# Reading a nanobody interface on a MORN repeat protein

A tryptophan sits on a strand at the heart of this site, among other aromatic residues, methionines and arginines. The target is a MORN repeat variant from an unclassified Microbacterium, possibly a single domain of the protein. Every structure and binding verdict here comes from computation, with no experiment behind it.

Target: MAEPTPHQELHKDGSVRARGQMLDDEMHGYWEWFRLDGSIMRSGSFDRGRQIGVWTTYDRSGAPHKETQFGQ

Starting nanobody: QVQLQESGGGLVQAGGSLRLSCATSTHTFSLYDMAWFRQAPGKEREFVAVLEIFTGTTDYANSVKNRFTISRDNAKNTVYLQMNSLKPEDTAVYYCAAIFPFSDNLRSQDDANWGQGTQVTVSS

The two are predicted to dock like this:
Amino acid sequence: MAEPTPHQELHKDGSVRARGQMLDDEMHGYWEWFRLDGSIMRSGSFDRGRQIGVWTTYDRSGAPHKETQFGQ
Amino acid sequence: QVQLQESGGGLVQAGGSLRLSCATSTHTFSLYDMAWFRQAPGKEREFVAVLEIFTGTTDYANSVKNRFTISRDNAKNTVYLQMNSLKPEDTAVYYCAAIFPFSDNLRSQDDANWGQGTQVTVSS
């Protein structure tokens, strides 16, 4: 069983598009998504590829816009 | 780098059907939303269909709803576009796209990884 490792996806311009951890080639733990201007767009957690907990989308000022609850 | 290989294009009579395929790696197939776009001569590339990896949700351009179906085969790491009731206006180069999940706008071309395209020609 592998340890979770950090992972980043980048926009074409090299800025961070998404960051979080991978476990066994699956998204795992807390993840954040970012717009081209660097503002946070979305966050939430995975349990080995499965969405869990509260998932949040953000407006361009960084304020929560919508929250969705998955399981507990 | 994401690698996408389209196939299944060709010449077909109006009213006919074609199935396009887009093969990719296990990694891309398990982590990316998969989409189809098309570009007719003299026009901008336009959205056709998307399949979201984590929700299983599909969406379609209005011009192809109820005629085209996007689907996946996990065993083959392949996404399909079944095109029925084809019209001459469906003539275009069709592109497979892989989009990292939860993108801001799945209908846009931003940050998509593209295949080389496959030609579909629908004769009247």

Numbering runs sequentially along each chain, without an antibody scheme. That tryptophan is the target's W33. Each mutant alters the nanobody and is compared with the baseline, the best design so far.

## 1. F102W and D104E

In CDR3, F102 packs against the target's W33, R42, F46 and W55 and makes a backbone hydrogen bond to R42, while D104 touches target M41. What follows from F102W with D104E?

Predicted affinity decreases, and the starting design remains the baseline. No reliable pose emerges, so neither larger side chain can be singled out.

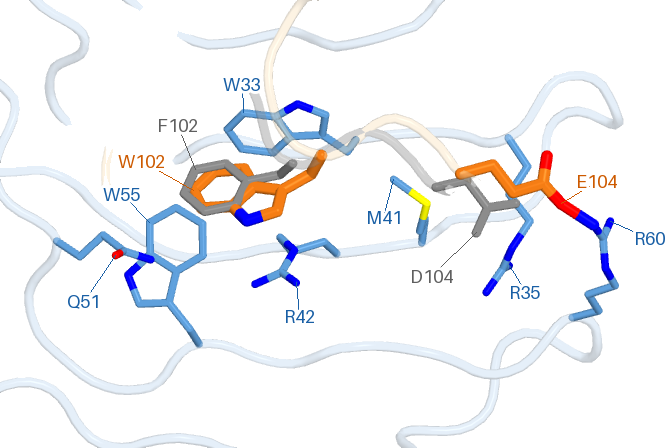
F102W and D104E near target W33, R35, M41 and W55, with old side chains gray, new ones orange and target residues blue. Here and below, any dashes link polar atoms that lie close in one sampled model; the discussion ignores those that don't recur across predictions.

## 2. F100W and D111W

CDR3's F100 rests on the target's E9, R17, A18, M27, W31 and W33, and D111 hydrogen-bonds to target H11, K12 and R17. How do F100W and D111W fare?

They bring a predicted loss and are dropped. The binding mode becomes uncertain; crowding at 100 or lost polar contacts at 111 could be responsible.

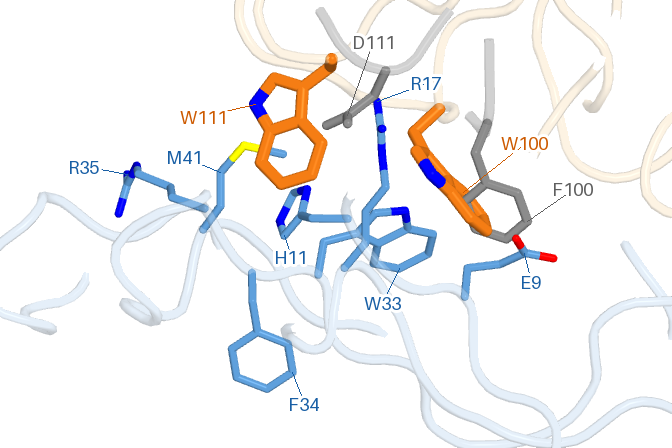
F100W and D111W near target E9, H11, R17 and W33.

## 3. F54M and D104E

F54, in CDR2, lies against the target's M27 and F46, and D104 reaches only target M41. What do F54M and D104E do?

Predicted affinity increases, and both enter the baseline. E104 keeps M41 and adds salt bridges to target R35 and R60, while M54 retains only F46. Elsewhere, F100 stops packing on target R17, and hydrogen bonds from F102 and S103 disappear. Glutamate's longer reach plausibly outweighs these costs, though the pairing leaves the credit unsettled.

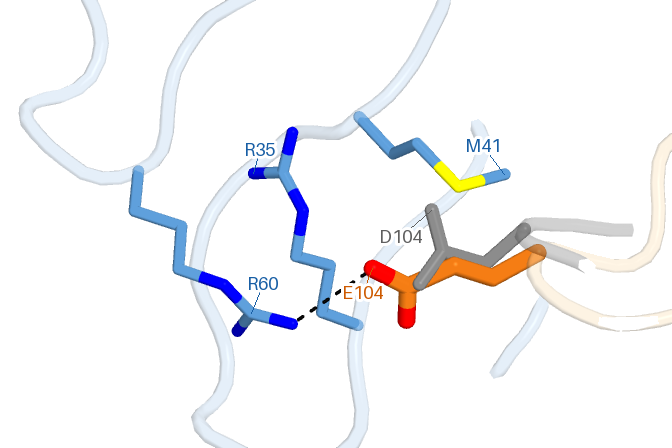
D104E beside target R35, M41 and R60.

## 4. F102W

F102 now sits against the target's W33, R42 and W55. What happens with F102W alone?

The predicted loss is large, and F102 stays. The model cannot place the mutant confidently, suggesting that the bigger ring is awkward in this background.

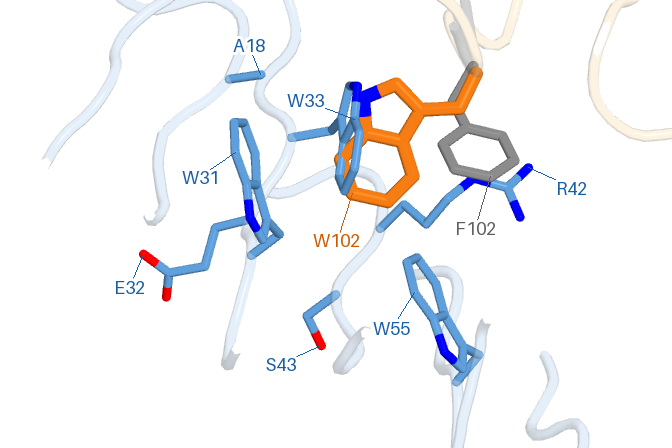
F102W laid onto the earlier pose, near target W33, R42 and W55.

## 5. S103T

CDR3's S103 only grazes the target's R17. How does S103T, which adds a methyl group, compare?

Predicted affinity decreases, so serine is kept. Yet T103 hydrogen-bonds to R17, and the nanobody's M54 and P101 both gain packing on target M27. The contacts do not explain this result.

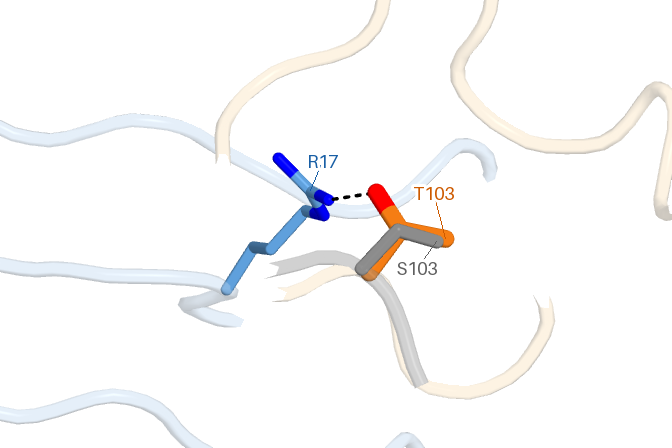
S103T beside target R17.

## 6. F100V and S103T

F100 covers the target's E9, A18, M27, W31 and W33, with its backbone bonded to R17, which S103 brushes. What comes of F100V with S103T?

Predicted affinity falls sharply, and neither is retained. No dependable pose remains. S103T alone cost less, so valine probably adds damage by covering too little of the aromatic patch.

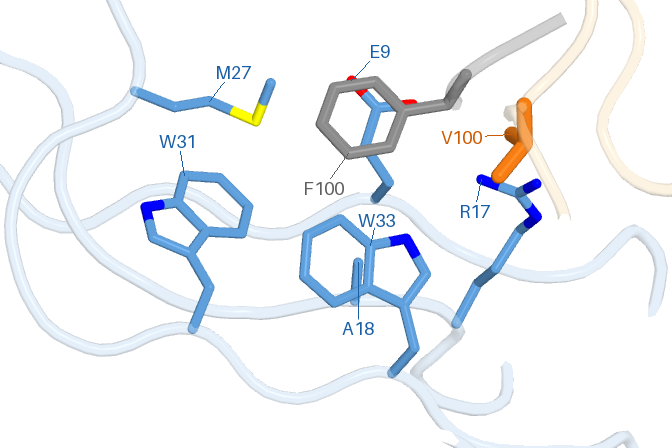
F100V laid onto the earlier pose, near target M27, W31 and W33.

## 7. I99V and F102M

In CDR3, I99 hardly meets the target's R17, while F102 contacts target W33, R42 and W55. What is the effect of I99V with F102M?

A large predicted loss leaves the baseline unchanged. The complex has no convincing arrangement. Removing a flat ring from beside two tryptophans is the likelier cause, but neither substitution is isolated.

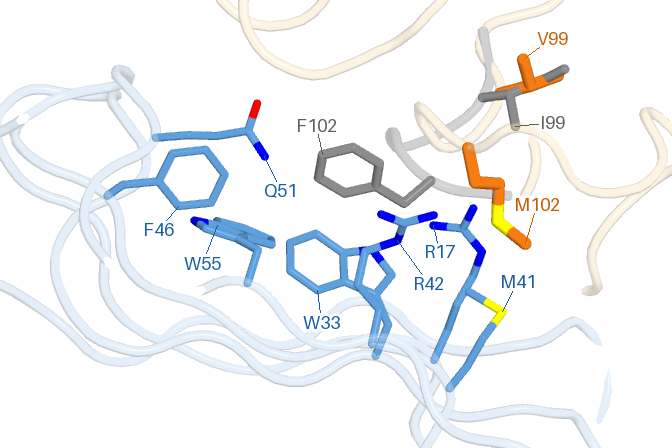
F102M and I99V laid onto the earlier pose, near target R17, W33 and W55.

## 8. M54K

M54 packs against the target's F46. Where does M54K lead?

It leads to a predicted loss, and methionine stays. K54 merely skims target G49, although the nanobody's Y32 gains packing on target E9. A charged tip seems a poor match for F46's nonpolar ring.

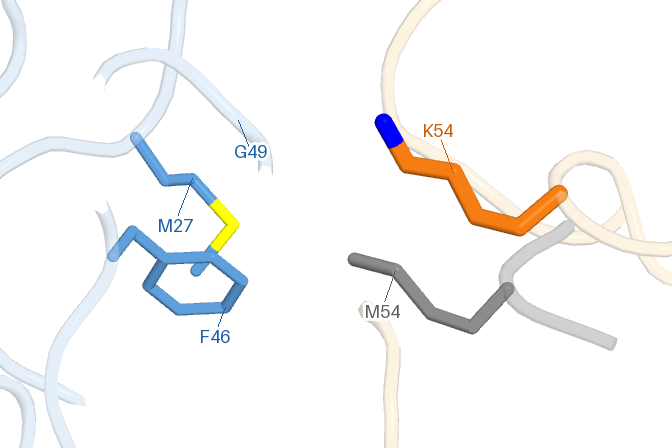
M54K near target M27, F46 and G49.

## 9. T55G and E104D

CDR2's T55 has no lasting target contact, while E104 touches the target's M41 and pairs with R35 and R60. How do T55G and E104D perform?

Predicted affinity decreases, and both are discarded. G55 makes no steady contact either, D104 keeps only M41, and F100 loses its backbone bond to target R17. Aspartate appears too short for the arginines, though glycine's flexibility may also matter.

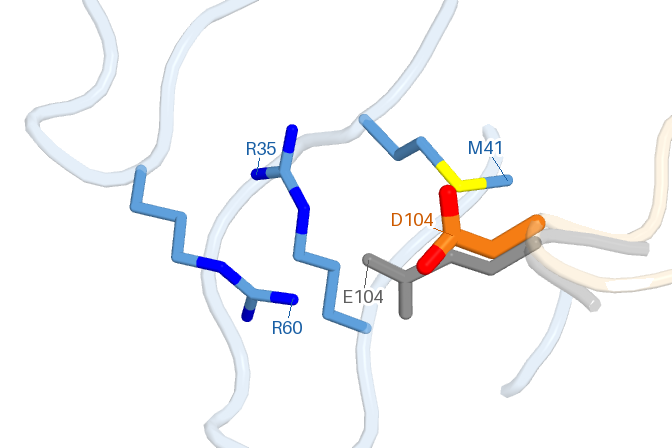
E104D beside target R35, M41 and R60.

## 10. F102M and E104K

F102 leans on the target's W33, R42 and W55, and E104 bridges target R35 and R60. What results from F102M with E104K?

The baseline holds, as predicted affinity decreases steeply. No trustworthy pose is found. Lysine would face two positive charges and methionine lacks a ring, so either could contribute.

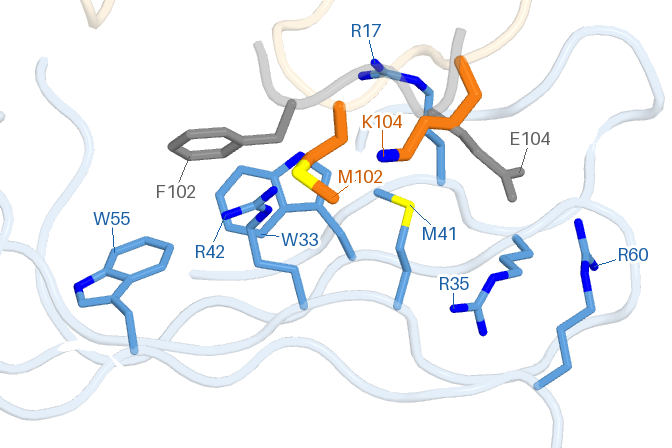
F102M and E104K laid onto the earlier pose, near target W33, R35, W55 and R60.

## 11. I99R

I99 makes only glancing contact with the target's R17. What does I99R do?

It gives a predicted gain and joins the baseline. R99 packs against R17 despite their like charges, and the nanobody's S103 regains its hydrogen bond to R17. Arginines can stack their flat ends, which may offset the repulsion here.

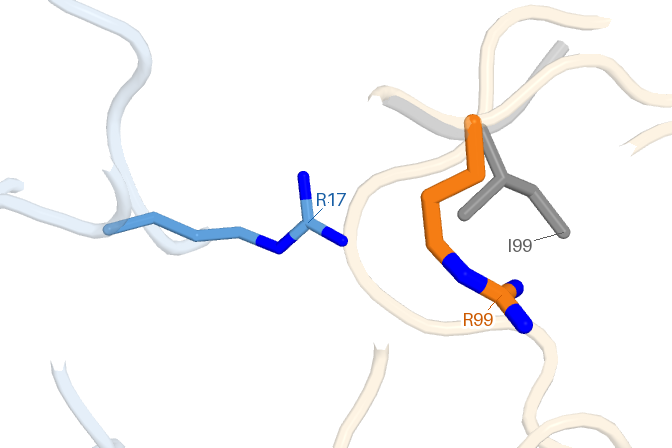
I99R beside target R17.

## 12. F100V and D111W

F100 still spans the patch around the target's W31 and W33. D111 hydrogen-bonds to target H11 and the K12 backbone, and forms a salt bridge with R17. How does F100V with D111W turn out?

The predicted loss is severe, and neither carries forward. With no credible pose, lost aromatic packing and lost charge pairing are both possible explanations.

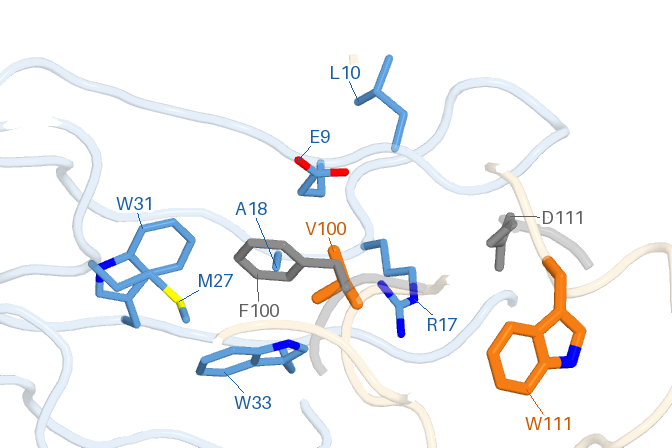
F100V and D111W laid onto the earlier pose, near target R17, W31 and W33.

## 13. F102W

With R99 in place, F102 still touches the target's W33, R42 and W55. How does F102W behave in this setting?

Predicted affinity again decreases greatly, and F102 remains. The pose is unresolved, so R99 apparently does not help accommodate the larger ring.

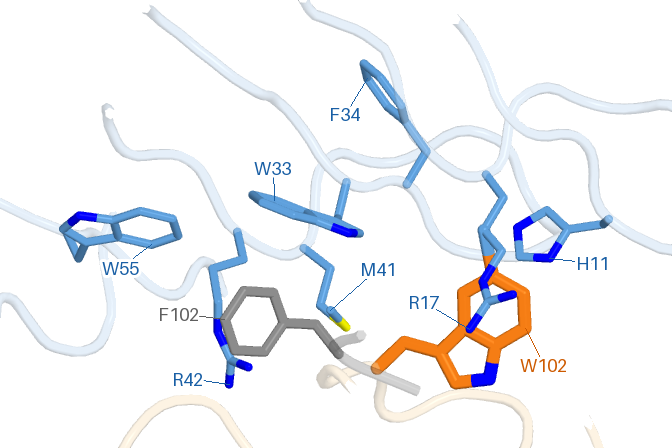
F102W near target W33, R42 and W55.

## 14. E104D

In this baseline, E104 packs on the target's R35 and M41 and forms a salt bridge with R60. What does E104D do by itself?

It causes a large predicted loss, so glutamate stays. The mutant has no well-defined pose. Because the charge is unchanged, the missing methylene points to reach as the requirement.

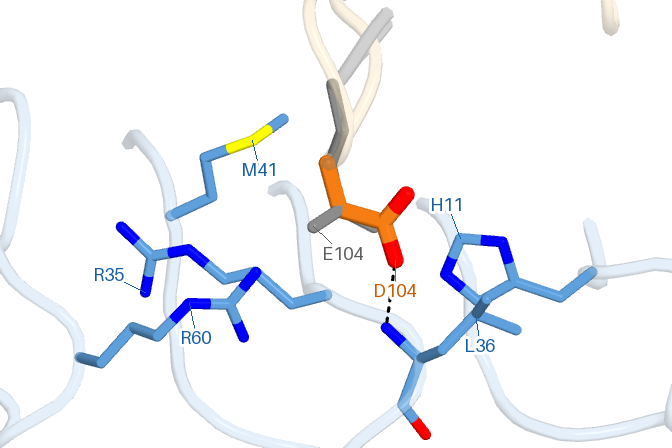
E104D near target R35, M41 and R60.

## 15. S103D

S103 hydrogen-bonds to the target's R17. What follows when S103D puts an acid there?

Predicted affinity drops heavily, and serine is retained. No confident placement shows why. Since threonine also lost ground, this position may favor a very small side chain.

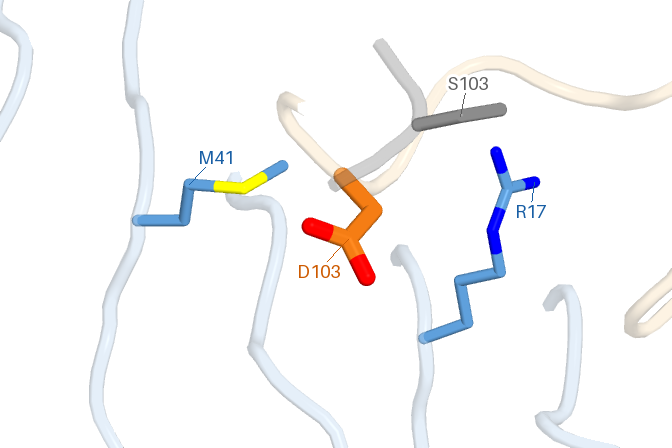
S103D laid onto the earlier pose, near target R17 and M41.

## 16. L31K and F102W

CDR1's L31 rests on the target's M27, and F102 on target W33, R42 and W55. What happens when L31K accompanies F102W?

Predicted affinity is about level, and the baseline stands. K31 touches target E26. W102 keeps all three partners, adding target Q51 and a backbone bond to R17. The nanobody's H27 gains a hydrogen bond to target D25, while Y32 and P101 each lose one. Tryptophan can therefore fit in some settings, perhaps because K31 shifts the pose.

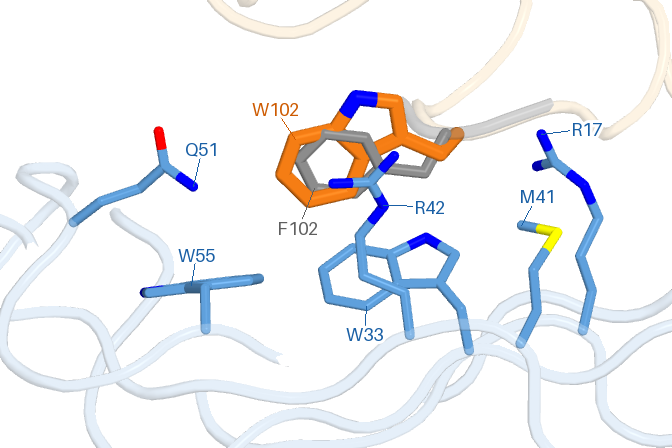
F102W near target R17, W33, R42, Q51 and W55.

## 17. L31K and M54F

L31 contacts the target's M27, and M54 the target's F46. How does L31K fare with M54F?

Predicted affinity increases, and both pass into the baseline. K31 packs along target M22, D25 and M27, forming a salt bridge with D25 and a hydrogen bond to its backbone. F54 covers target M27, F46 and Q51, and the nanobody's H27 also bonds to D25. Lysine seems to supply both nonpolar packing and a complementary charge, but the restored ring may share the credit.

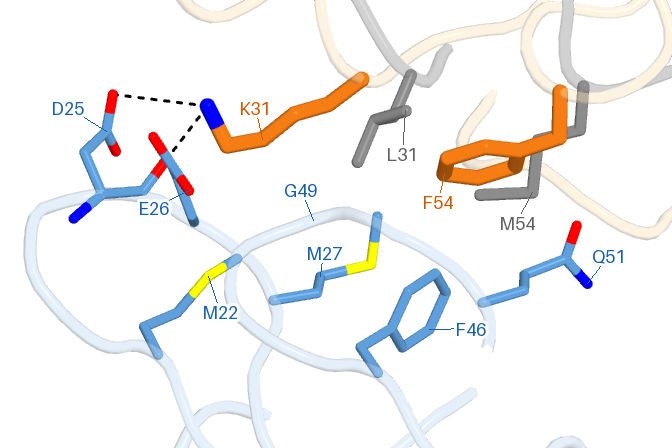
L31K and M54F near target M22, D25, M27, F46 and Q51.

## 18. S103T and D111L

S103 and D111 both engage the target's R17, and D111 also holds target H11 and K12. What comes of S103T with D111L?

A large predicted loss rules the pair out. T103 scarcely reaches R17, L111 has no steady partner, and K31 loses its salt bridge to target D25. R99 no longer brings its charge close to R17. Leucine cannot replace aspartate's polar bonds, a likely cause, though S103T was also unfavorable alone.

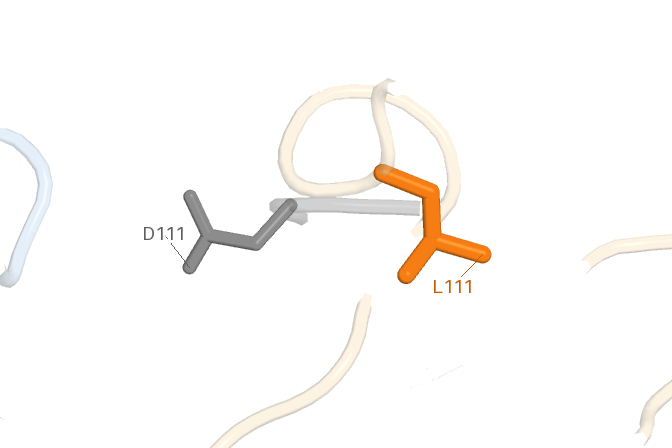
D111L, with the old binder laid onto the new pose.

## What this target wants

The best design is mutant 17, which differs from the start by L31K, I99R and D104E. Its modelled interface is confident, and its predicted affinity is far higher than the starting design's.

Final nanobody: QVQLQESGGGLVQAGGSLRLSCATSTHTFSKYDMAWFRQAPGKEREFVAVLEIFTGTTDYANSVKNRFTISRDNAKNTVYLQMNSLKPEDTAVYYCAARFPFSENLRSQDDANWGQGTQVTVSS

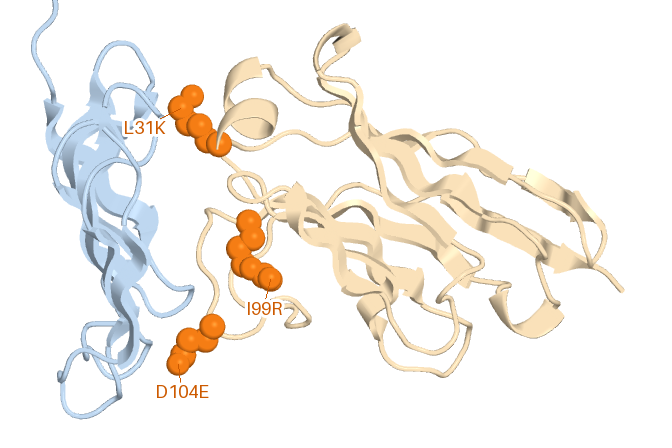
The final complex, with the target pale blue, the binder pale orange and side chains that differ from the start as orange spheres.

The predictions favor an aromatic CDR3 core, with phenylalanines at 100 and 102 against the target's W31, W33 and W55, and P101 bonding through its backbone. Around it, they favor glutamate at 104 to reach target R35 and R60, and aspartate at 111 for target H11, K12 and R17. Arginine at 99 and a small serine at 103 complete the contacts with R17. Outside CDR3, the preferred combination is lysine at 31 near target D25 and a nonpolar residue at 54, phenylalanine in the best design, against target F46.

The predictions argue against shortening the acid at 104, putting lysine at 54, or placing threonine or aspartate at 103. Tryptophan at 102 at best breaks even. Every mutant that replaces F100 or D111, or puts methionine at 102, also shows a predicted loss, though each carries a second substitution.